# Side-chain swaps in a minibinder against a DUF3800 domain-containing protein

The target is a DUF3800 domain-containing protein from the Terrabacteria group.

Target sequence: MRTAYVDESEPGGGLDHTVYVLAAVVITSEESESARAAIRDATPRRMRKLHWYEALRAQRISWLDLLRRAVEVVVVRYDGAAARVERRRRHCLERLVWELERHAVDRLVLESRGRAGDDGDRSMLDALRRRGVGRRIRHEHIRGEDEPLTALADLACGAHMAGYDRAVDATVILVN

Starting binder sequence: MTPGRRRELIRVDRPILAFLERKIRSVRAFLAATPRGEGETRAALEFFLSVAESKASLARRRIRANA

This is the structural model for those sequences.
């Protein structure tokens, strides 16, 4: 089974309404437990969860190594006309689901954004399925603290924002 | 797992492996061309190489497992 873990980034602290980033890390069931163990071992005792923006530069480089177990890293970046966050996210999520289906992904794991945000994601995914996109992909929303593997997606976002796409072999896709 | 699913996984993983093999060759060439006094550059290339080699090893295992 192949699972994609997803995280988002809003460059400029959310004040730049022309950009939005979704990153997905695809991992197999076979590699999942070893990846969880590696994330736990790499997480400083003072942190509840491994988080790119809370790390020193040297820690960030060593954390990129955690992505070596990924089947694929996909980054979808909106860079276009200014729009509300949900519209920018929709453009990213639609393209992301299309790409994940081509990588034979079975599960899409999204971090919860509260009930309204999660319902918005469900509506976007349902509309895609009606068009024949992502019908084989089951989605769920989780709390990030409940699954260490969401840290891989956080690292993929951080790597992209810091210019390390090549170091983690990310496939970067622009949408507008 | 069905034979159709195994074939699908191989079709996905073969291009991934081919890309990683090209990247490994490219990074090795850059490393061979990088002066030994460029320690920071060499360390970055060795890191990229290590990650790509690990991913390629895993891709080969997945392809064999689904053959």

All structures and changes in binding described here are computed predictions, untested by experiment.

## Trial 1: F48T

The starting binder is the first template, meaning the best design so far. Its Phe48, on helix 2, rests against the target's Ala167 and is swapped for threonine.

The variant ranks higher and becomes the template. Thr48 still meets Ala167, and the binder's Phe47 joins it there, although the binder's Lys55 loses a salt bridge to the target's Asp169. A smaller side chain may give the neighboring ring room to settle.

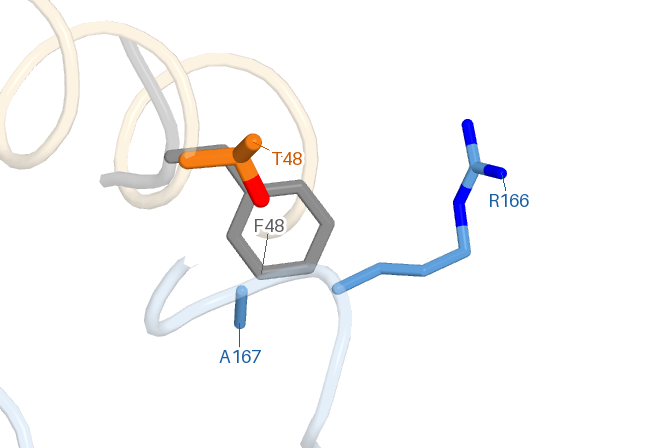
F48T beside the target's Arg166 and Ala167, with the old side chain in gray, the new one in orange and target residues in blue. Only one of the repeated predictions is pictured each time, with dashes for its possible hydrogen bonds; some don't hold up in repeat predictions, and the text doesn't count them.

## Trial 2: I16S

Serine replaces Ile16, a helix 1 residue that only grazes the target's Val71 and His103.

The predicted effect is strongly negative, and no reliable binding arrangement emerges, so Ile16 stays. Its light contacts do not explain so large a drop. Its hydrophobic bulk may support the binder's fold or exclude water from the interface.

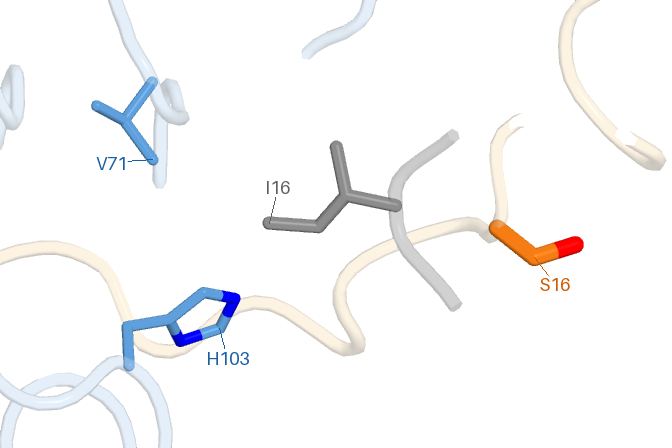
I16S laid onto the template's pose, near the target's Val71 and His103.

## Trial 3: E8L

Glu8 on helix 1 lies against the target's Ala104 and forms a salt bridge with its Arg136. This swap puts leucine there.

The variant scores far below the template, cannot be placed on the target with confidence, and is dropped. Leucine offers nonpolar surface but cannot pair with arginine, which suggests that the charge matters.

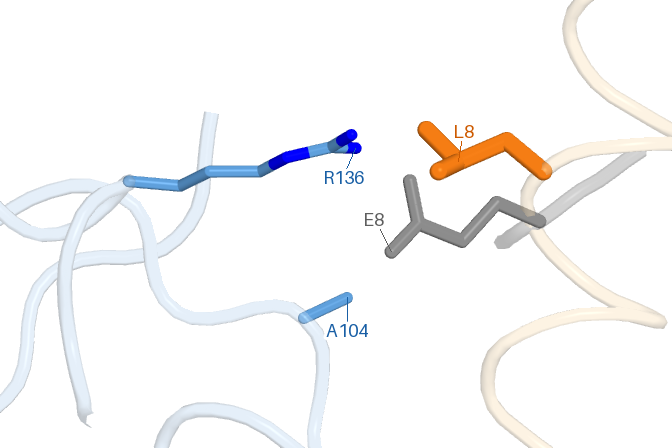
E8L with the target's Ala104 and Arg136.

## Trial 4: E8K/F19L/S50R

In the binder, Glu8 pairs with the target's Arg136, Phe19 brushes its Asp169, and Ser50 hydrogen-bonds to its Arg68. They become lysine, leucine and arginine, respectively.

The combination ranks far lower, with no dependable pose, and the template stands. Lys8 and Arg50 would each bring positive charge toward a target arginine. Repulsion is plausible, though no single swap can be blamed.

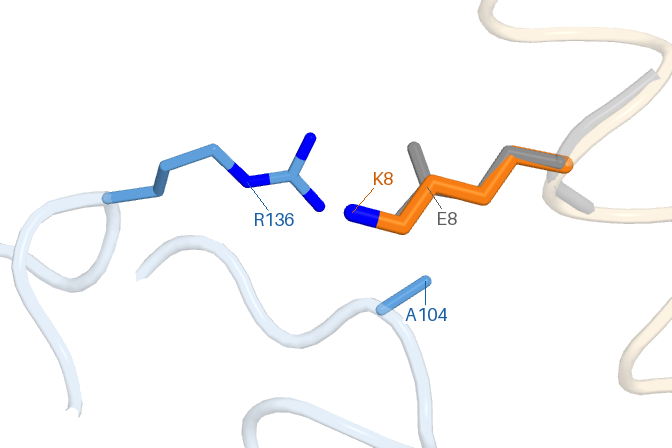
E8K laid onto the template's pose, near the target's Ala104 and Arg136.

## Trial 5: F19I

The binder's Phe19, in glancing contact with the target's Asp169, now changes alone, to isoleucine.

This variant scores below the template, so Phe19 is kept. Ile19 makes no lasting contact with the target. So faint a lost contact explains little, and the ring may instead help the binder's helices fit together.

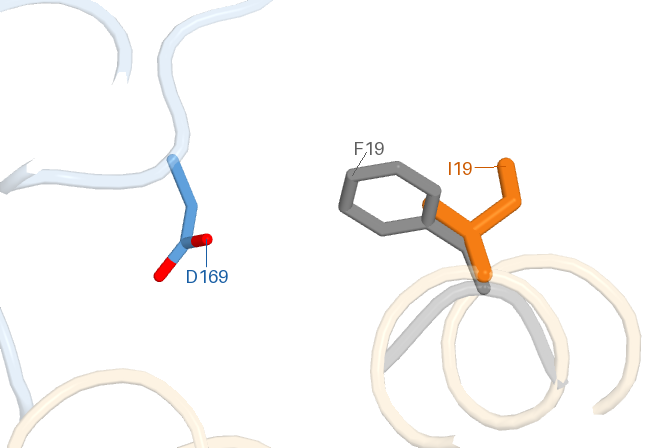
F19I beside the target's Asp169.

## Trial 6: A44F

Ala44 on helix 2 has no consistent contact with the target. Phenylalanine takes its place.

The predicted effect is positive, and A44F enters the template. Phe44 lies against the target's Tyr164 and Ala167. The ring probably spans a gap that a methyl group cannot, burying more nonpolar surface.

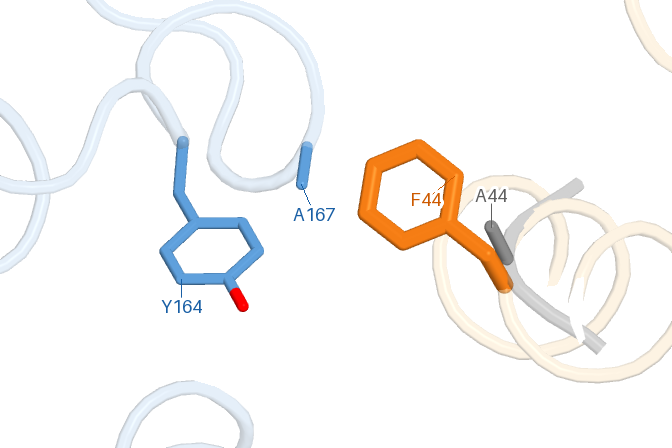
A44F with the target's Tyr164 and Ala167.

## Trial 7: R5F/E8D/K55D

The binder's Arg5 hydrogen-bonds to the backbone of the target's Ala104 and pairs with its Asp106, while Glu8 pairs with the target's Arg136. On helix 2, Lys55 lies along the target's Arg68 and hydrogen-bonds to the backbone of its Val168. Arg5 becomes phenylalanine, and the other two become aspartate.

The result ranks far lower, has no trustworthy pose and is discarded. Phenylalanine cannot make arginine's polar bonds, Asp8 may be too short for its partner, and Asp55 could repel the target's Asp169. These possible causes cannot be separated here.

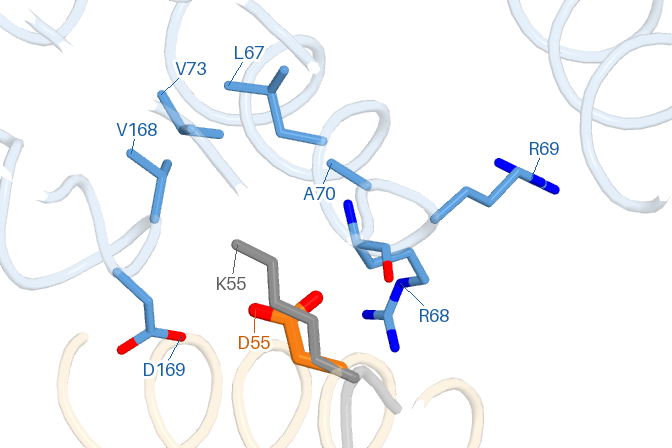
K55D laid onto the template's pose, among target residues including Arg68, Val168 and Asp169.

## Trial 8: F47Y

The binder's Phe47 nestles against the target's Leu64, Asp65 and Ala167. Tyrosine adds a hydroxyl to this ring.

The variant ranks lower, and Phe47 remains. Tyr47 hydrogen-bonds to the target backbone at Ile61 and Asp65, but the earlier packing is gone. The binder's Phe44 also loses contact with the target's Tyr164 and Ala167. Accommodating the hydroxyl seems to shift this part of helix 2, costing more than the new bonds return.

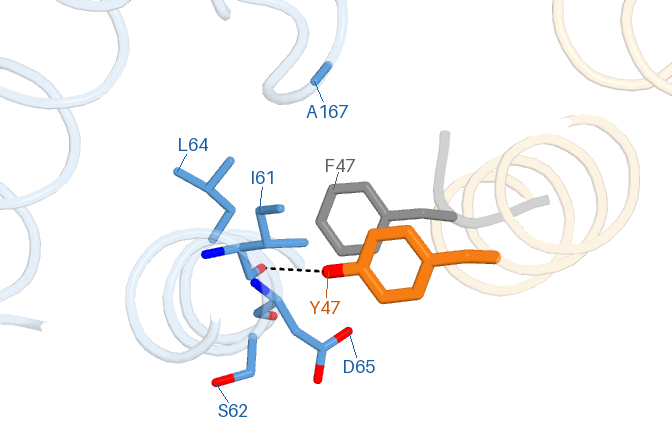
F47Y among target residues including Ile61, Leu64, Asp65 and Ala167.

## Trial 9: V12A

Val12 on helix 1 touches the target's His103 and is trimmed to alanine.

The variant scores about level with the template, which keeps Val12. Ala12 still reaches His103, as the binder's Ile16 now does, and the binder's Leu20 meets the target's Asp169. These adjustments may offset the lost bulk.

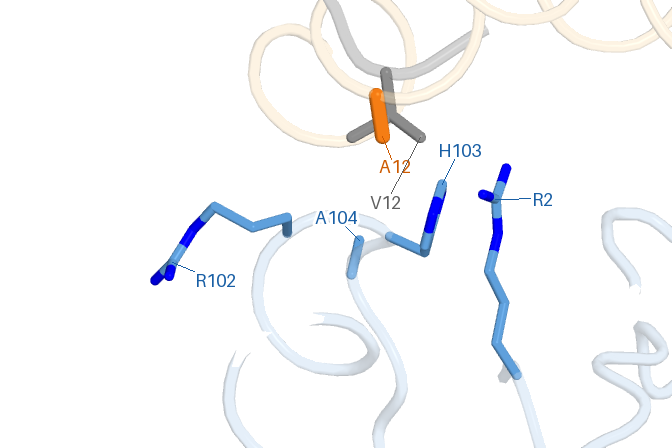
V12A with the target's Arg2, Arg102, His103 and Ala104.

## Trial 10: D13W

Tryptophan replaces the binder's Asp13, which forms a salt bridge with the target's Arg2.

The predicted effect is large and negative, leaving the binder's placement uncertain, and the swap is not kept. It removes a charge partner for Arg2 and may also crowd a space suited to a short side chain.

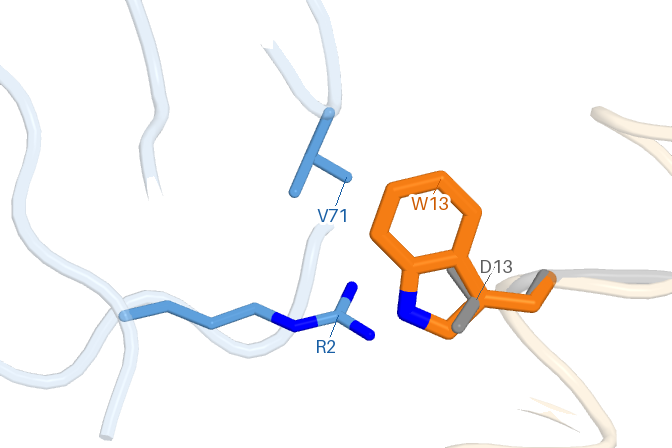
D13W laid onto the template's pose, near the target's Arg2 and Val71.

## Trial 11: K23Q/F30E/L58R

The binder's Lys23 hydrogen-bonds to the backbone of the target's Arg166 and pairs with its Asp169. Phe30 on the same helix has no stable target contact, and Leu58 on helix 2 leans on the target's Glu31 and Arg69. They become glutamine, glutamate and arginine, respectively.

Together they score above the template, and all three are carried forward. Gln23 only skims its former partners, but Glu30 forms a salt bridge with the target's Arg166. Arg58 pairs with the target's Glu31, hydrogen-bonds to the backbone of its Arg68, and stays against its Arg69 despite their shared charge. The binder's Ser54 also gains a hydrogen bond to Arg68. The new charge pairs are a likely source of the gain, though this trial isolates neither.

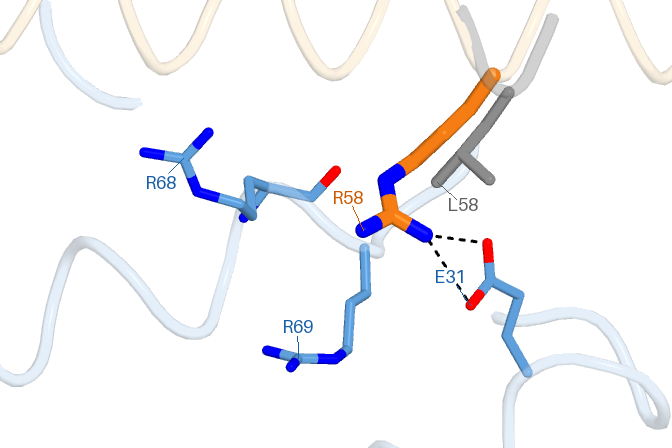
L58R with the target's Glu31, Arg68 and Arg69.

## Trial 12: V51E

Val51 on helix 2 sits against the target's Arg68 and is swapped for glutamate.

The variant ranks far lower and yields no convincing complex, so Val51 stays. An acid beside an arginine can look attractive, but valine probably covers the nonpolar stem of that side chain. Glutamate could bury a charge there, near the target's acidic Asp65 and Asp169.

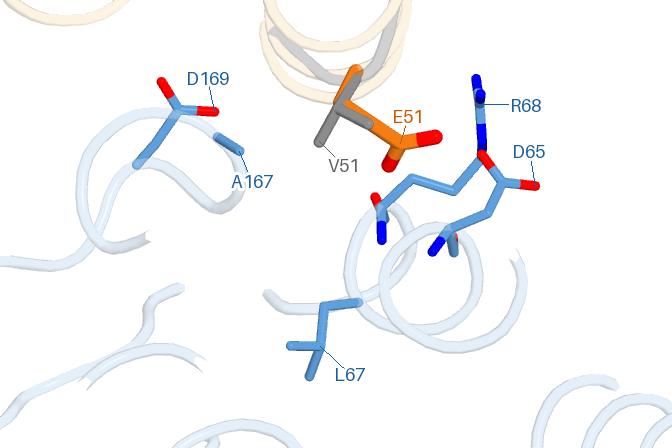
V51E laid onto the template's pose, among target residues including Asp65, Arg68 and Asp169.

## Trial 13: D13W

The swap of Asp13 for tryptophan returns, now on the template carrying K23Q/F30E/L58R. The aspartate still pairs with the target's Arg2.

Again the variant scores far below the template, lacks a reliable pose and is set aside. The contacts gained elsewhere apparently cannot compensate for a bulky, uncharged residue here.

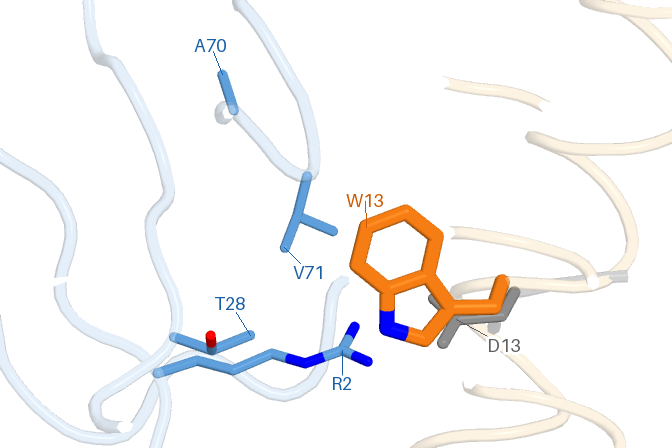
D13W laid onto the template's pose, near the target's Arg2, Thr28, Ala70 and Val71.

## Trial 14: K55I

The binder's Lys55 lies against the target's Arg68 and Asp169 and hydrogen-bonds to the backbone of its Val168. Here it alone changes, to isoleucine.

The predicted effect is sharply negative, with no clear placement on the target, and Lys55 is retained. Isoleucine lacks lysine's reach and its hydrogen-bonding amine. So does the aspartate of trial 7, which fits a need for a long donor at this position.

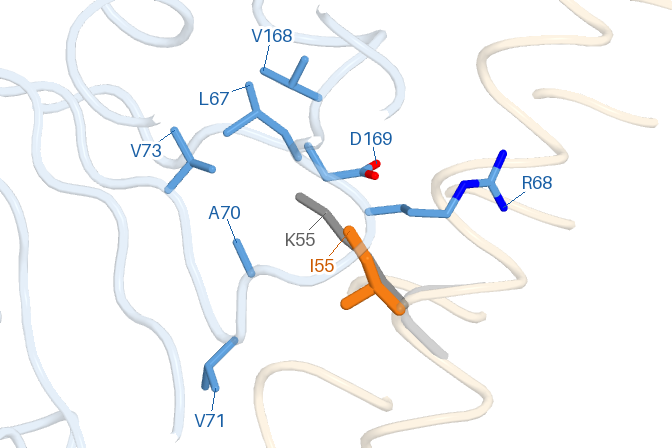
K55I laid onto the template's pose, among target residues including Arg68, Val168 and Asp169.

## Trial 15: R62N

Arg62 on helix 2 rests on the target's Val71, close to the like charge of its Arg2. The swap introduces a shorter, neutral asparagine.

The variant ranks lower, leaving the template unchanged. Asn62 loses the Val71 contact and hardly reaches Arg2, and the binder's Ser54 loses its hydrogen bond to the target's Arg68. The long side chain's packing appears to outweigh any repulsion it brings.

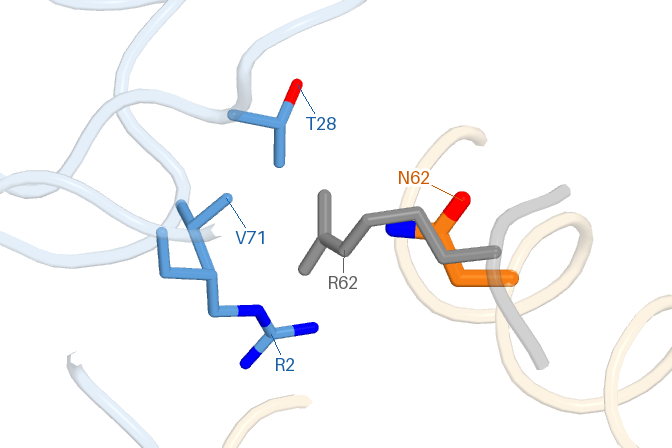
R62N with the target's Arg2, Thr28 and Val71.

## Trial 16: Q23K

The binder's Gln23, in marginal contact with the target's Arg166 and Asp169, reverts to lysine.

The predicted effect is about neutral, and the template keeps Gln23. Lys23 regains its salt bridge to Asp169 and its hydrogen bond to the Arg166 backbone. These may be offset by the nearby positive charge of Arg166 and by contacts lost at the binder's Leu20 and Thr48. The gain in trial 11 therefore probably comes from F30E, L58R or both.

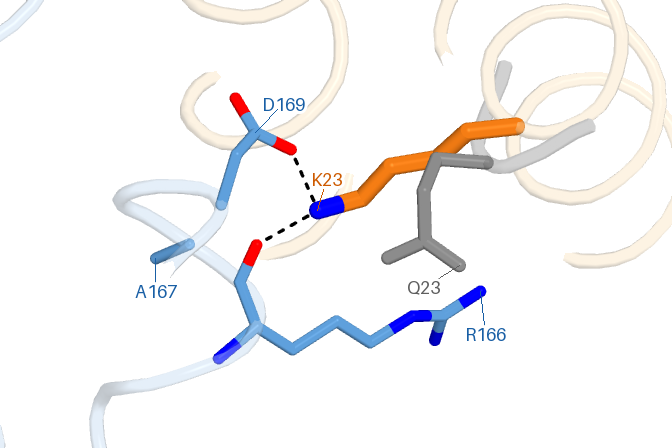
Q23K with the target's Arg166, Ala167 and Asp169.

## The final design

The best design overall carries K23Q/F30E/A44F/F48T/L58R. It ranks far higher than the start, and its interface is predicted with confidence.

Final binder sequence: MTPGRRRELIRVDRPILAFLERQIRSVRAELAATPRGEGETRAFLEFTLSVAESKASRARRRIRANA

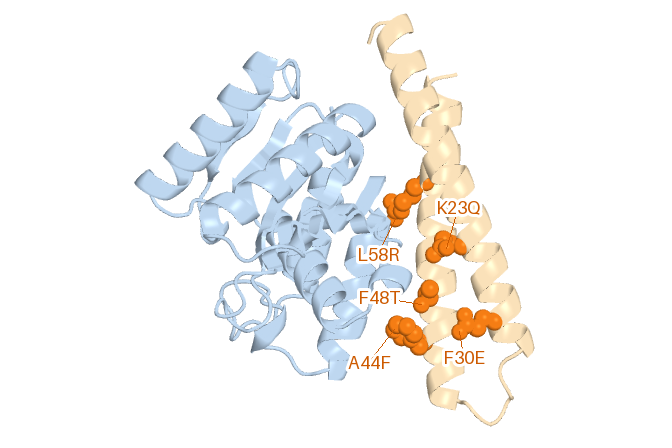
The whole final complex, with the target in pale blue, the binder in pale orange and side chains that differ from the start as orange spheres.

## What this target wants from a binder

On helix 1, the predictions favor acids facing the target's arginines: Glu8 opposite Arg136, Asp13 opposite Arg2 and, less certainly, Glu30 opposite Arg166. The binder's Arg5 pairs with the target's Asp106, though it is never tested alone. Hydrophobic Ile16 and Phe19 are worth keeping despite their sparse contacts. Position 12 accepts valine or alanine, and position 23 glutamine or lysine.

On helix 2, they favor phenylalanines at 44 and 47 against the target surface around Leu64, Tyr164 and Ala167, with a smaller threonine at 48. The target's Arg68 is met by nonpolar Val51, flanked by hydrogen-bonding Ser50 and Ser54. Long basic side chains follow on the binder: Lys55 reaches the backbone of the target's Val168, Arg58 pairs with its Glu31, and Arg62 covers its Val71.

The predictions argue against replacing the acids at binder positions 8 and 13 with hydrophobic residues, putting serine at 16 or an acid at 51, adding a hydroxyl to the ring at 47, and shortening the side chains at 55 and 62.